# Side-chain chemistry of a minibinder against a Rho termination factor-like domain

An acidic protein surface with exposed hydrocarbon poses a mixed problem: a binder must cover the nonpolar side chains while leaving nearby carboxylates paired or in water. The target here, a Rho termination factor-like N-terminal domain-containing protein, presented such a surface to a helical minibinder of 93 residues. All structures and binding outcomes were computer predictions, and none was measured experimentally.

Target sequence: MRKYEKMNQVYTVQEGSLLEAQLIADGFEEVIEDGQIAEILATYSLSEMTLAELKALAKEKGIEGYSTKSKDELLEVLNGQI

Starting binder sequence: SNKLVKYFWRKMKSGKDLEDFIYEQILSQLSPEDRKKVLDKFGGDIKKIIEEFEKAKSKKDKEKVIKKFVNLLLSILFFLLKMGIDVLIILNN

Folding the sequences together gives this model.
């Protein structure tokens, strides 16, 4: 579930739903809640790494095939392990 | 705009709030050795940003400082990741 707000209206909707897409199109913005901040900070800090740095981290974590993965693929694999 | 900036803008009302977040959520969770490494590299930037937030008088200027604070947080977490520290575990404890 994700929470969206615009002015004085607040909606909580299922991730990836049609309603979520409609809220985004209508100018609603996602609200981060306290339970989400750790995961979001961790994800964003990973995105600042270079491809070479992500490969080095993946190697350290034992990810197979790290040397041939793109940045986006490495970010996806590592997102759950840091 | 950036949802992280909005989150911290809503939560951070004083320089003490910025300081408390870094110390309680990050520094207190580190070994003394790792904490020293973070403070050696980022301690000056942390002090500076707390002072900038306290000195900023307009809402616009305070928001600019929150954006800098978010970037500083990400830089600290990036530094910890490069040291092999599990950032998600740190932030959840």
């Amino acid at each position: 579930m994700r929470k969206y707000e615009k002015m004085n209206q607040v909606y909580t909707v299922q991730e990836g739903s049609l309603l979520e897409a409609q809220l985004i199109a209508d100018g609603f913005e996602e609200v981060i809640e306290d339970g989400q901040i750790a995961e979001i900070l961790a994800t964003y800090s990973l995105s600042e790494m270079t491809l070479a740095e992500l490969k080095a981290l993946a190697k350290e974590k034992g990810i197979e095939g790290y040397s041939t993965k793109s940045k986006d693929e490495l970010l996806e694999v590592l997102n759950g392990q840091i | 705009s950036n949802k992280l900036v909005k989150y911290f803008w809503r939560k951070m009302k004083s320089g003490k709030d910025l300081e408390d977040f870094i110390y309680e959520q990050i520094l207190s969770q580190l070994s003394p050795e790792d904490r020293k490494k973070v403070l050696d590299k980022f301690g000056g930037d942390i002090k500076k940003i707390i002072e900038e937030f306290e000195k900023a008088k307009s809402k616009k200027d305070k928001e600019k400082v929150i954006k800098k604070f978010v970037n500083l947080l990400l830089s600290i977490l990036f530094f910890l990741l490069k040291m092999g520290i599990d950032v998600l575990i740190i932030l959840n404890n």

Every mutation was in the binder. Each variant was built from, and compared with, the working design, meaning the best design up to that point.

## Helix 1, the central patch and the loop before helix 5

Y7L replaced a helix 1 tyrosine that lay against target I32 and I37 and hydrogen bonded to D34. The predicted effect was strongly negative. No reliable binding arrangement emerged, plausibly because leucine offers neither the broad ring nor the hydroxyl that matched this half-polar site.

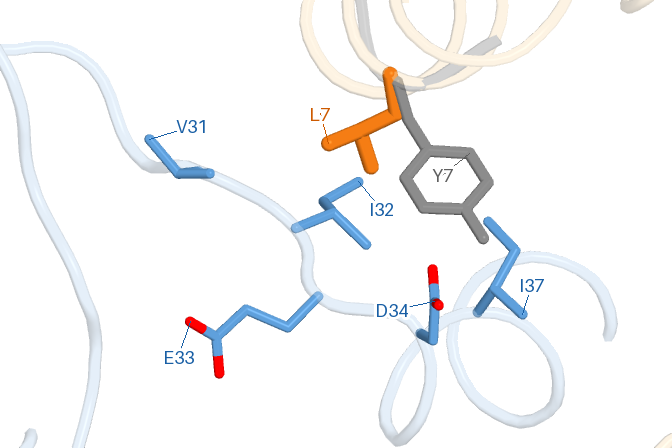
Y7L overlaid on the earlier design's pose near target I32, D34 and I37, with the old side chain gray, the new one orange and target residues blue. Throughout, dashed lines are the polar contacts of just the one model drawn; some don't hold up in repeat predictions, and the text doesn't count them.

The next variant combined K6Y, at a lysine ion-paired with target E29, and D86F, at a loop aspartate that grazed target Q81 and I82. The calculation heavily disfavored it. The binder could not be placed with confidence, and either the missing positive charge or the added bulk might have been responsible.

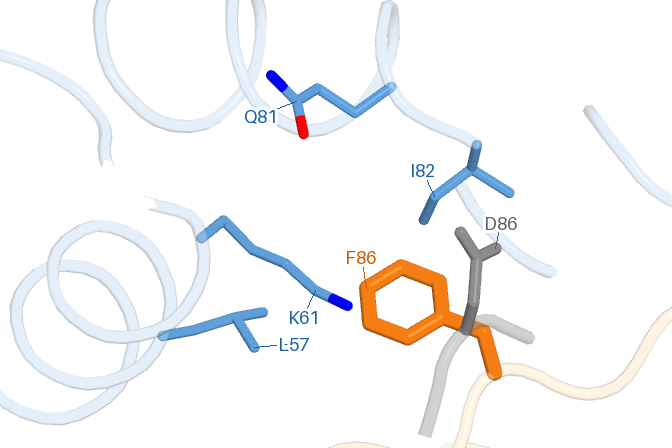
D86F with target L57, K61, Q81 and I82.

K11R, L74K, L77A and N92Q were introduced together. Binder K11 had formed a salt bridge with target D34, L74 had rested on Y44, L77 had covered L41, and N92 had brushed A38. The modelled interaction became weaker. R11 and K74 kept their predecessors' partners, but A77 scarcely reached the target and Q92 made no lasting contact. Binder L4 and F8 also left target L41, suggesting that poorer coverage of this leucine contributed.

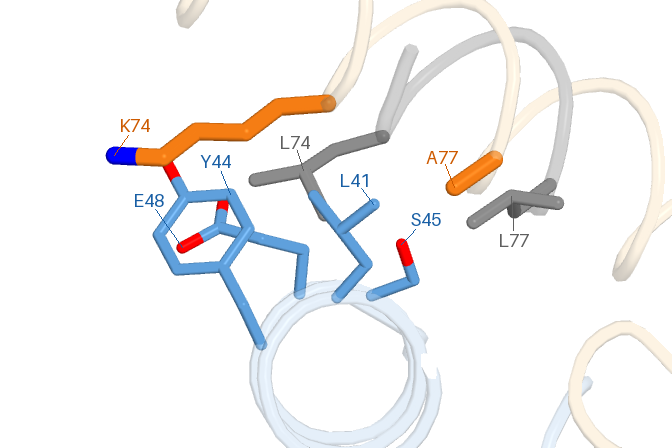
L74K and L77A with target L41, Y44, S45 and E48.

D86F was then tested alone, at the aspartate lying loosely beside target Q81 and I82. Its predicted effect was again strongly negative. No dependable pose was found, so this mutation was damaging even without K6Y. The ring may have crowded the end of the target chain or distorted the binder loop.

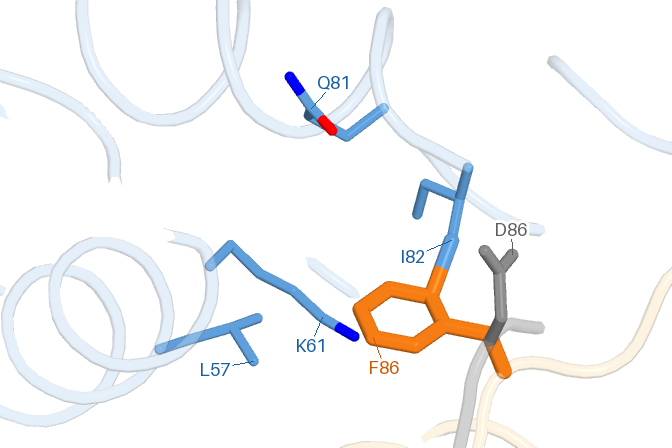
D86F beside target Q81 and I82, with L57 and K61 also drawn.

## Helix 4 and the ring-bearing side chains

F78K exchanged a helix 4 phenylalanine that contacted target E48 and M49. The calculation favored this variant, which became the working design. K78 preserved both contacts, hydrogen bonded to the E48 backbone and formed a salt bridge with target E53. Lysine probably suited this acidic rim because its methylenes can pack against methionine while its tip carries a complementary charge.

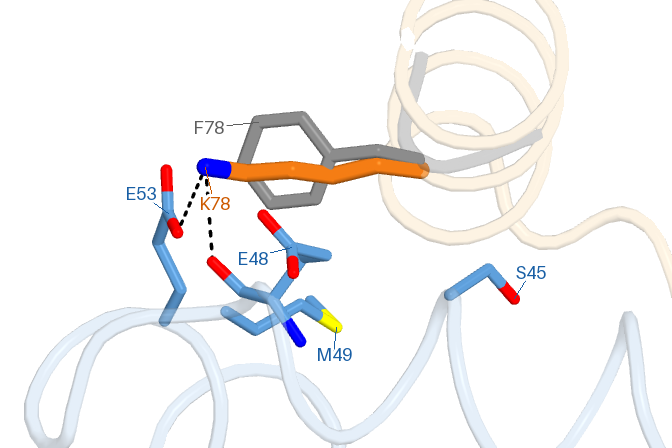
F78K with target S45, E48, M49 and E53.

N2F, K6A, F8Y and L77I followed as a set. Binder N2 had skimmed target E29 and K6 had paired with it, while F8 lay on target I37 and L41, and L77 on L41 and S45. The modelled interaction was much weaker. With the pose left uncertain, a lost salt bridge could not be distinguished from disturbed hydrophobic packing as the cause.

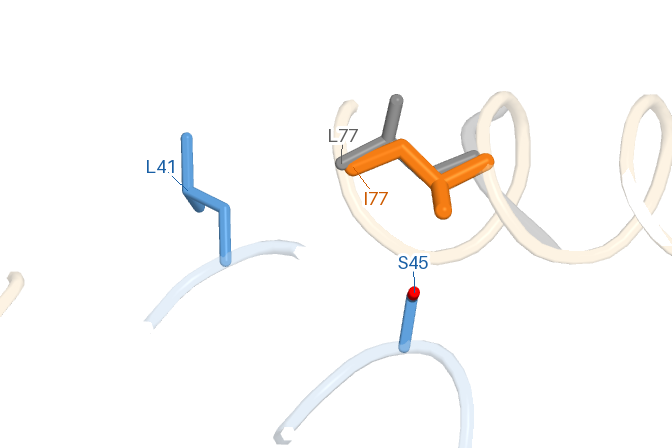
L77I overlaid on the earlier design's pose, with target L41 and S45.

Another variant paired F8Y, over target I37 and L41, with L74Y, at a leucine now touching target Y44, S45 and E48. It was strongly disfavored by the calculation. No trustworthy complex resulted. A hydroxyl among nonpolar residues or a large ring between closely packed helices could each have been costly.

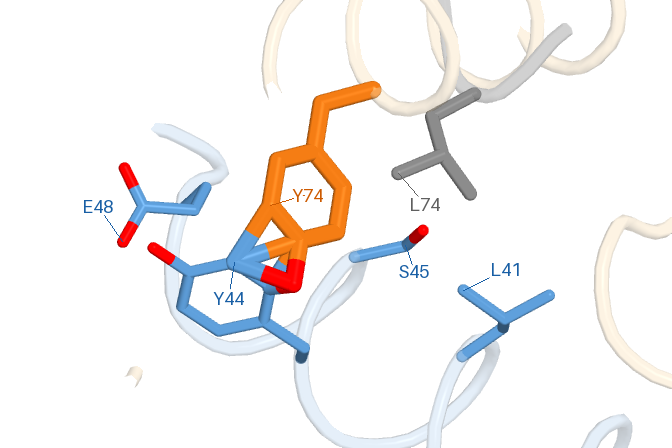
L74Y with target L41, Y44, S45 and E48.

F21W enlarged a helix 2 residue in contact with target L41, and the accompanying D86L replaced the aspartate near target Q81 and I82. The predicted effect was large and negative. W21 still met L41, but L86 found no steady partner, binder F8 lost L41, and binder L74 and L77 lost target S45. The larger ring may have shifted the helices, although its effect was not isolated.

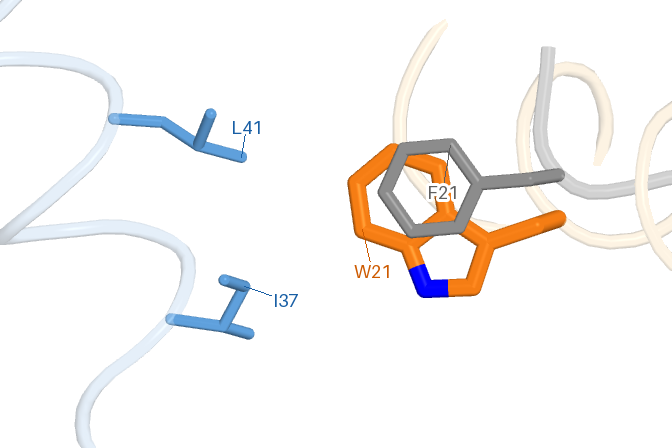
F21W with target I37 and L41.

## The margins of the interface

K6R, L74S, D86S and L88M made up the next variant. Binder K6 had paired with target E29, L74 had contacted Y44, S45 and E48, D86 had grazed Q81 and I82, and L88 had lain across A38, E39, A42 and I82. The modelled interaction grew stronger, and the whole set was carried forward.

R6 kept the salt bridge and added a hydrogen bond to the target E30 backbone. S86 bonded to the backbone of I82, the target's last residue. S74 remained against target Y44 and S45, while M88 kept the earlier contacts except A42. The new hydrogen bonds offered a plausible explanation, but no single mutation could be credited.

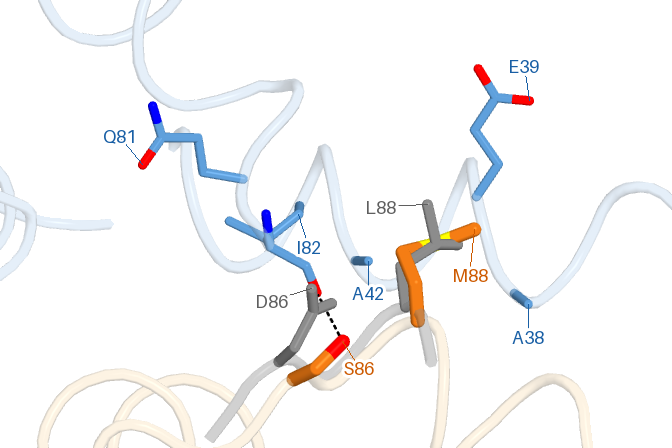
L88M and D86S with target A38, E39, A42, Q81 and I82.

R6L, F8M, K82L and L91N were applied together. Binder R6 had engaged target E29 and E30, F8 had covered I37, K82 had contacted M49 and ion-paired with E53, and L91 had sat on A38. The calculation disfavored the variant by a wide margin. L6 had no stable partner, and M8 and N91 made only glancing contacts. L82 lay against target M49, E53 and L57, but this extra packing apparently could not offset the lost charge pairing and thinner coverage elsewhere.

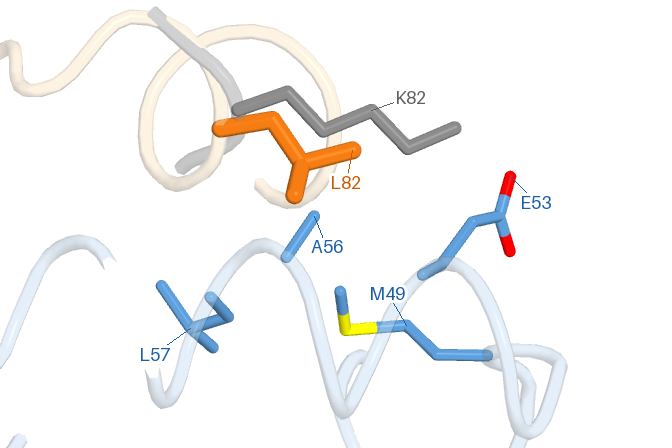
K82L with target M49, E53, A56 and L57.

Q25N changed a residue with no persistent target contact, while L81M changed a leucine that by then touched only target I82. The predicted effect was positive, and both entered the working design. N25 stayed clear of the target, whereas M81 reached L46 and M49 as well as I82. Methionine's flexible chain was the likelier contributor, though it was not tested alone.

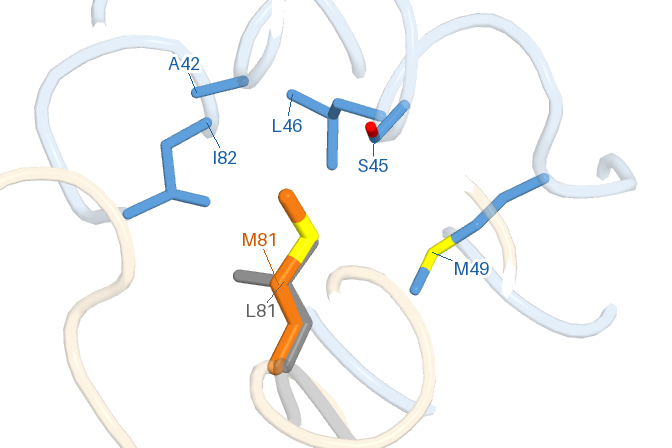
L81M with target A42, S45, L46, M49 and I82.

## The hydrophobic center and helix 5

L91P replaced the helix 5 leucine resting on target A38. The modelled interaction weakened greatly. P91 contacted target D34 and I37 instead, binder S74 and L77 left target S45, and binder S86 lost its bond to I82. Proline lacks the amide hydrogen that a helix uses, so it probably distorted this segment.

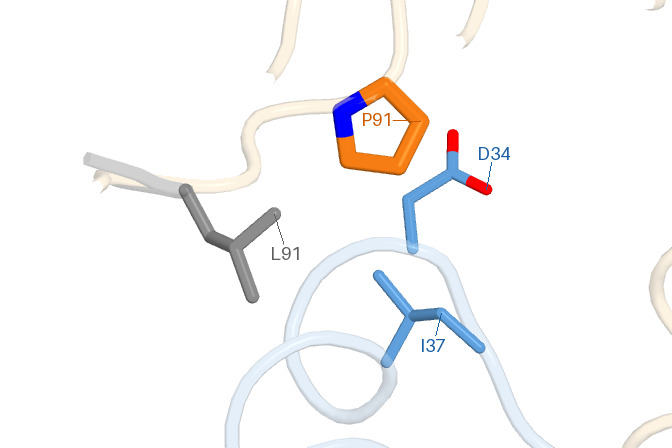
L91P near target D34 and I37, with the old binder overlaid on the new pose.

L4P, L73Q, L77A and K82A were combined next. Binder L4 had nestled among target I32, I40, L41 and Y44, both L73 and L77 had covered L41, L77 had also met S45, and K82 had engaged M49 and E53. The predicted effect was strongly negative. No credible pose remained, as might follow from stripping hydrophobic cover, removing a salt bridge and placing proline in a helix all at once.

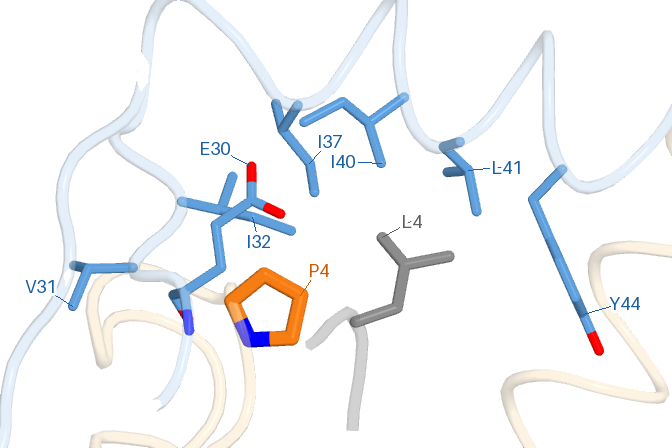
L4P overlaid on the earlier design's pose, with target I32, I40, L41 and Y44.

L77R alone altered the leucine over target L41 and S45. It was heavily disfavored by the calculation. R77 kept these neighbors and added A42, but binder M81 lost target M49 and binder S86 lost its bond to I82. The likely cost was a bulky charged group in a largely nonpolar site with no acidic partner.

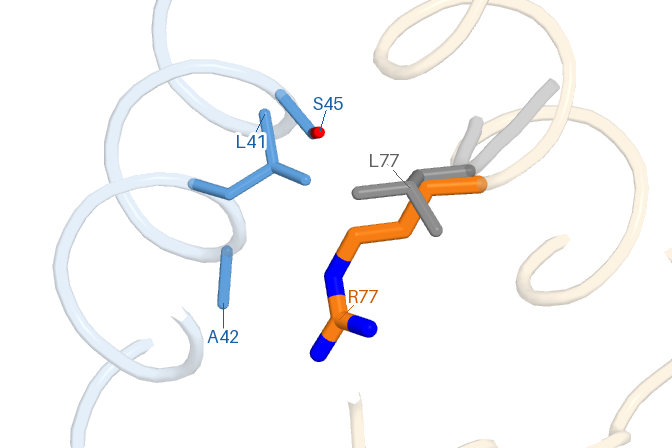
L77R with target L41, A42 and S45.

V87Y replaced a valine that touched target I82 and shared a main-chain hydrogen bond with it. The modelled interaction weakened. Y87 reached target A42 and still bonded to the I82 backbone, but neighboring S86 no longer did, hinting that the ring displaced the loop.

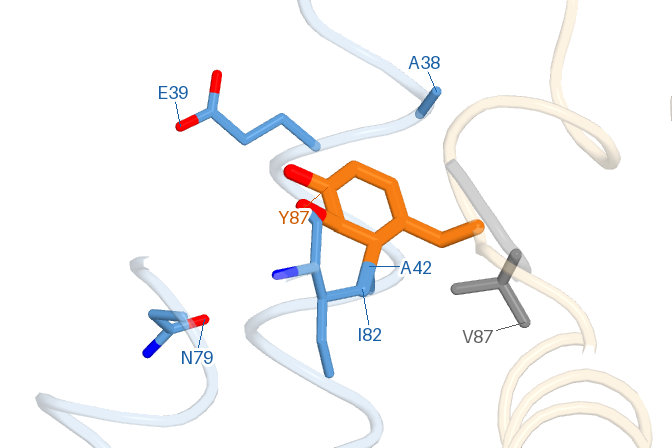
V87Y with target A38, E39, A42, N79 and I82.

V87M put a flexible chain in place of the same valine against target I82. This predicted effect was also negative. M87 met target A42, while positions 81, 86 and 87 of the binder all lost their contacts with I82. Together with the tyrosine result, this suggested that longer side chains loosen the hold on the target's terminus.

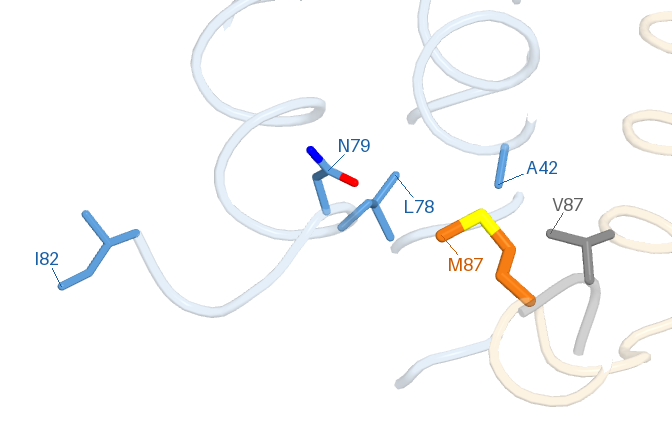
V87M with target A42, L78, N79 and I82.

## The resulting interface

The best design overall carried K6R, Q25N, L74S, F78K, L81M, D86S and L88M. Its modelled interaction was far stronger than that of the starting binder, and its interface was predicted with confidence.

Final binder sequence: SNKLVRYFWRKMKSGKDLEDFIYENILSQLSPEDRKKVLDKFGGDIKKIIEEFEKAKSKKDKEKVIKKFVNLLSSILKFLMKMGISVMIILNN

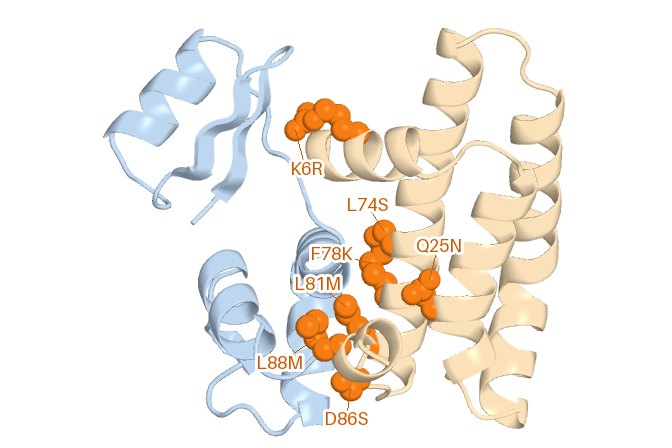
The final complex, with the target pale blue, the binder pale orange and side chains that differ from the start as orange spheres.

The predictions favored nonpolar coverage of the target's center. Binder L4, L73 and L77 surrounded target L41, F8 covered I37, and M81 spanned L46, M49 and I82. Binder M88 and L91 lay on target A38, and the small S74 fitted against Y44 and S45. Binder Y7 was preferred to leucine where target I32 and I37 adjoin D34.

At the acidic margins, the calculations favored long, positively charged side chains. Binder K3, R6, R10, K11 and K82 paired with target E30, E29, E5, D34 and E53, respectively, although K3 and R10 were never varied. Binder K78 remained against target E48 and M49, but its salt bridge to E53 was absent from the final model. At the target's terminal I82, the favored arrangement used compact S86 and V87, which joined M88 in hydrogen bonding to its backbone.

The predictions argued against phenylalanine at binder position 86, larger residues at 87, arginine at 77 and proline at 91. Variants that removed the positive charge at 6 or 82, or replaced F8, were also disfavored, though always alongside other mutations.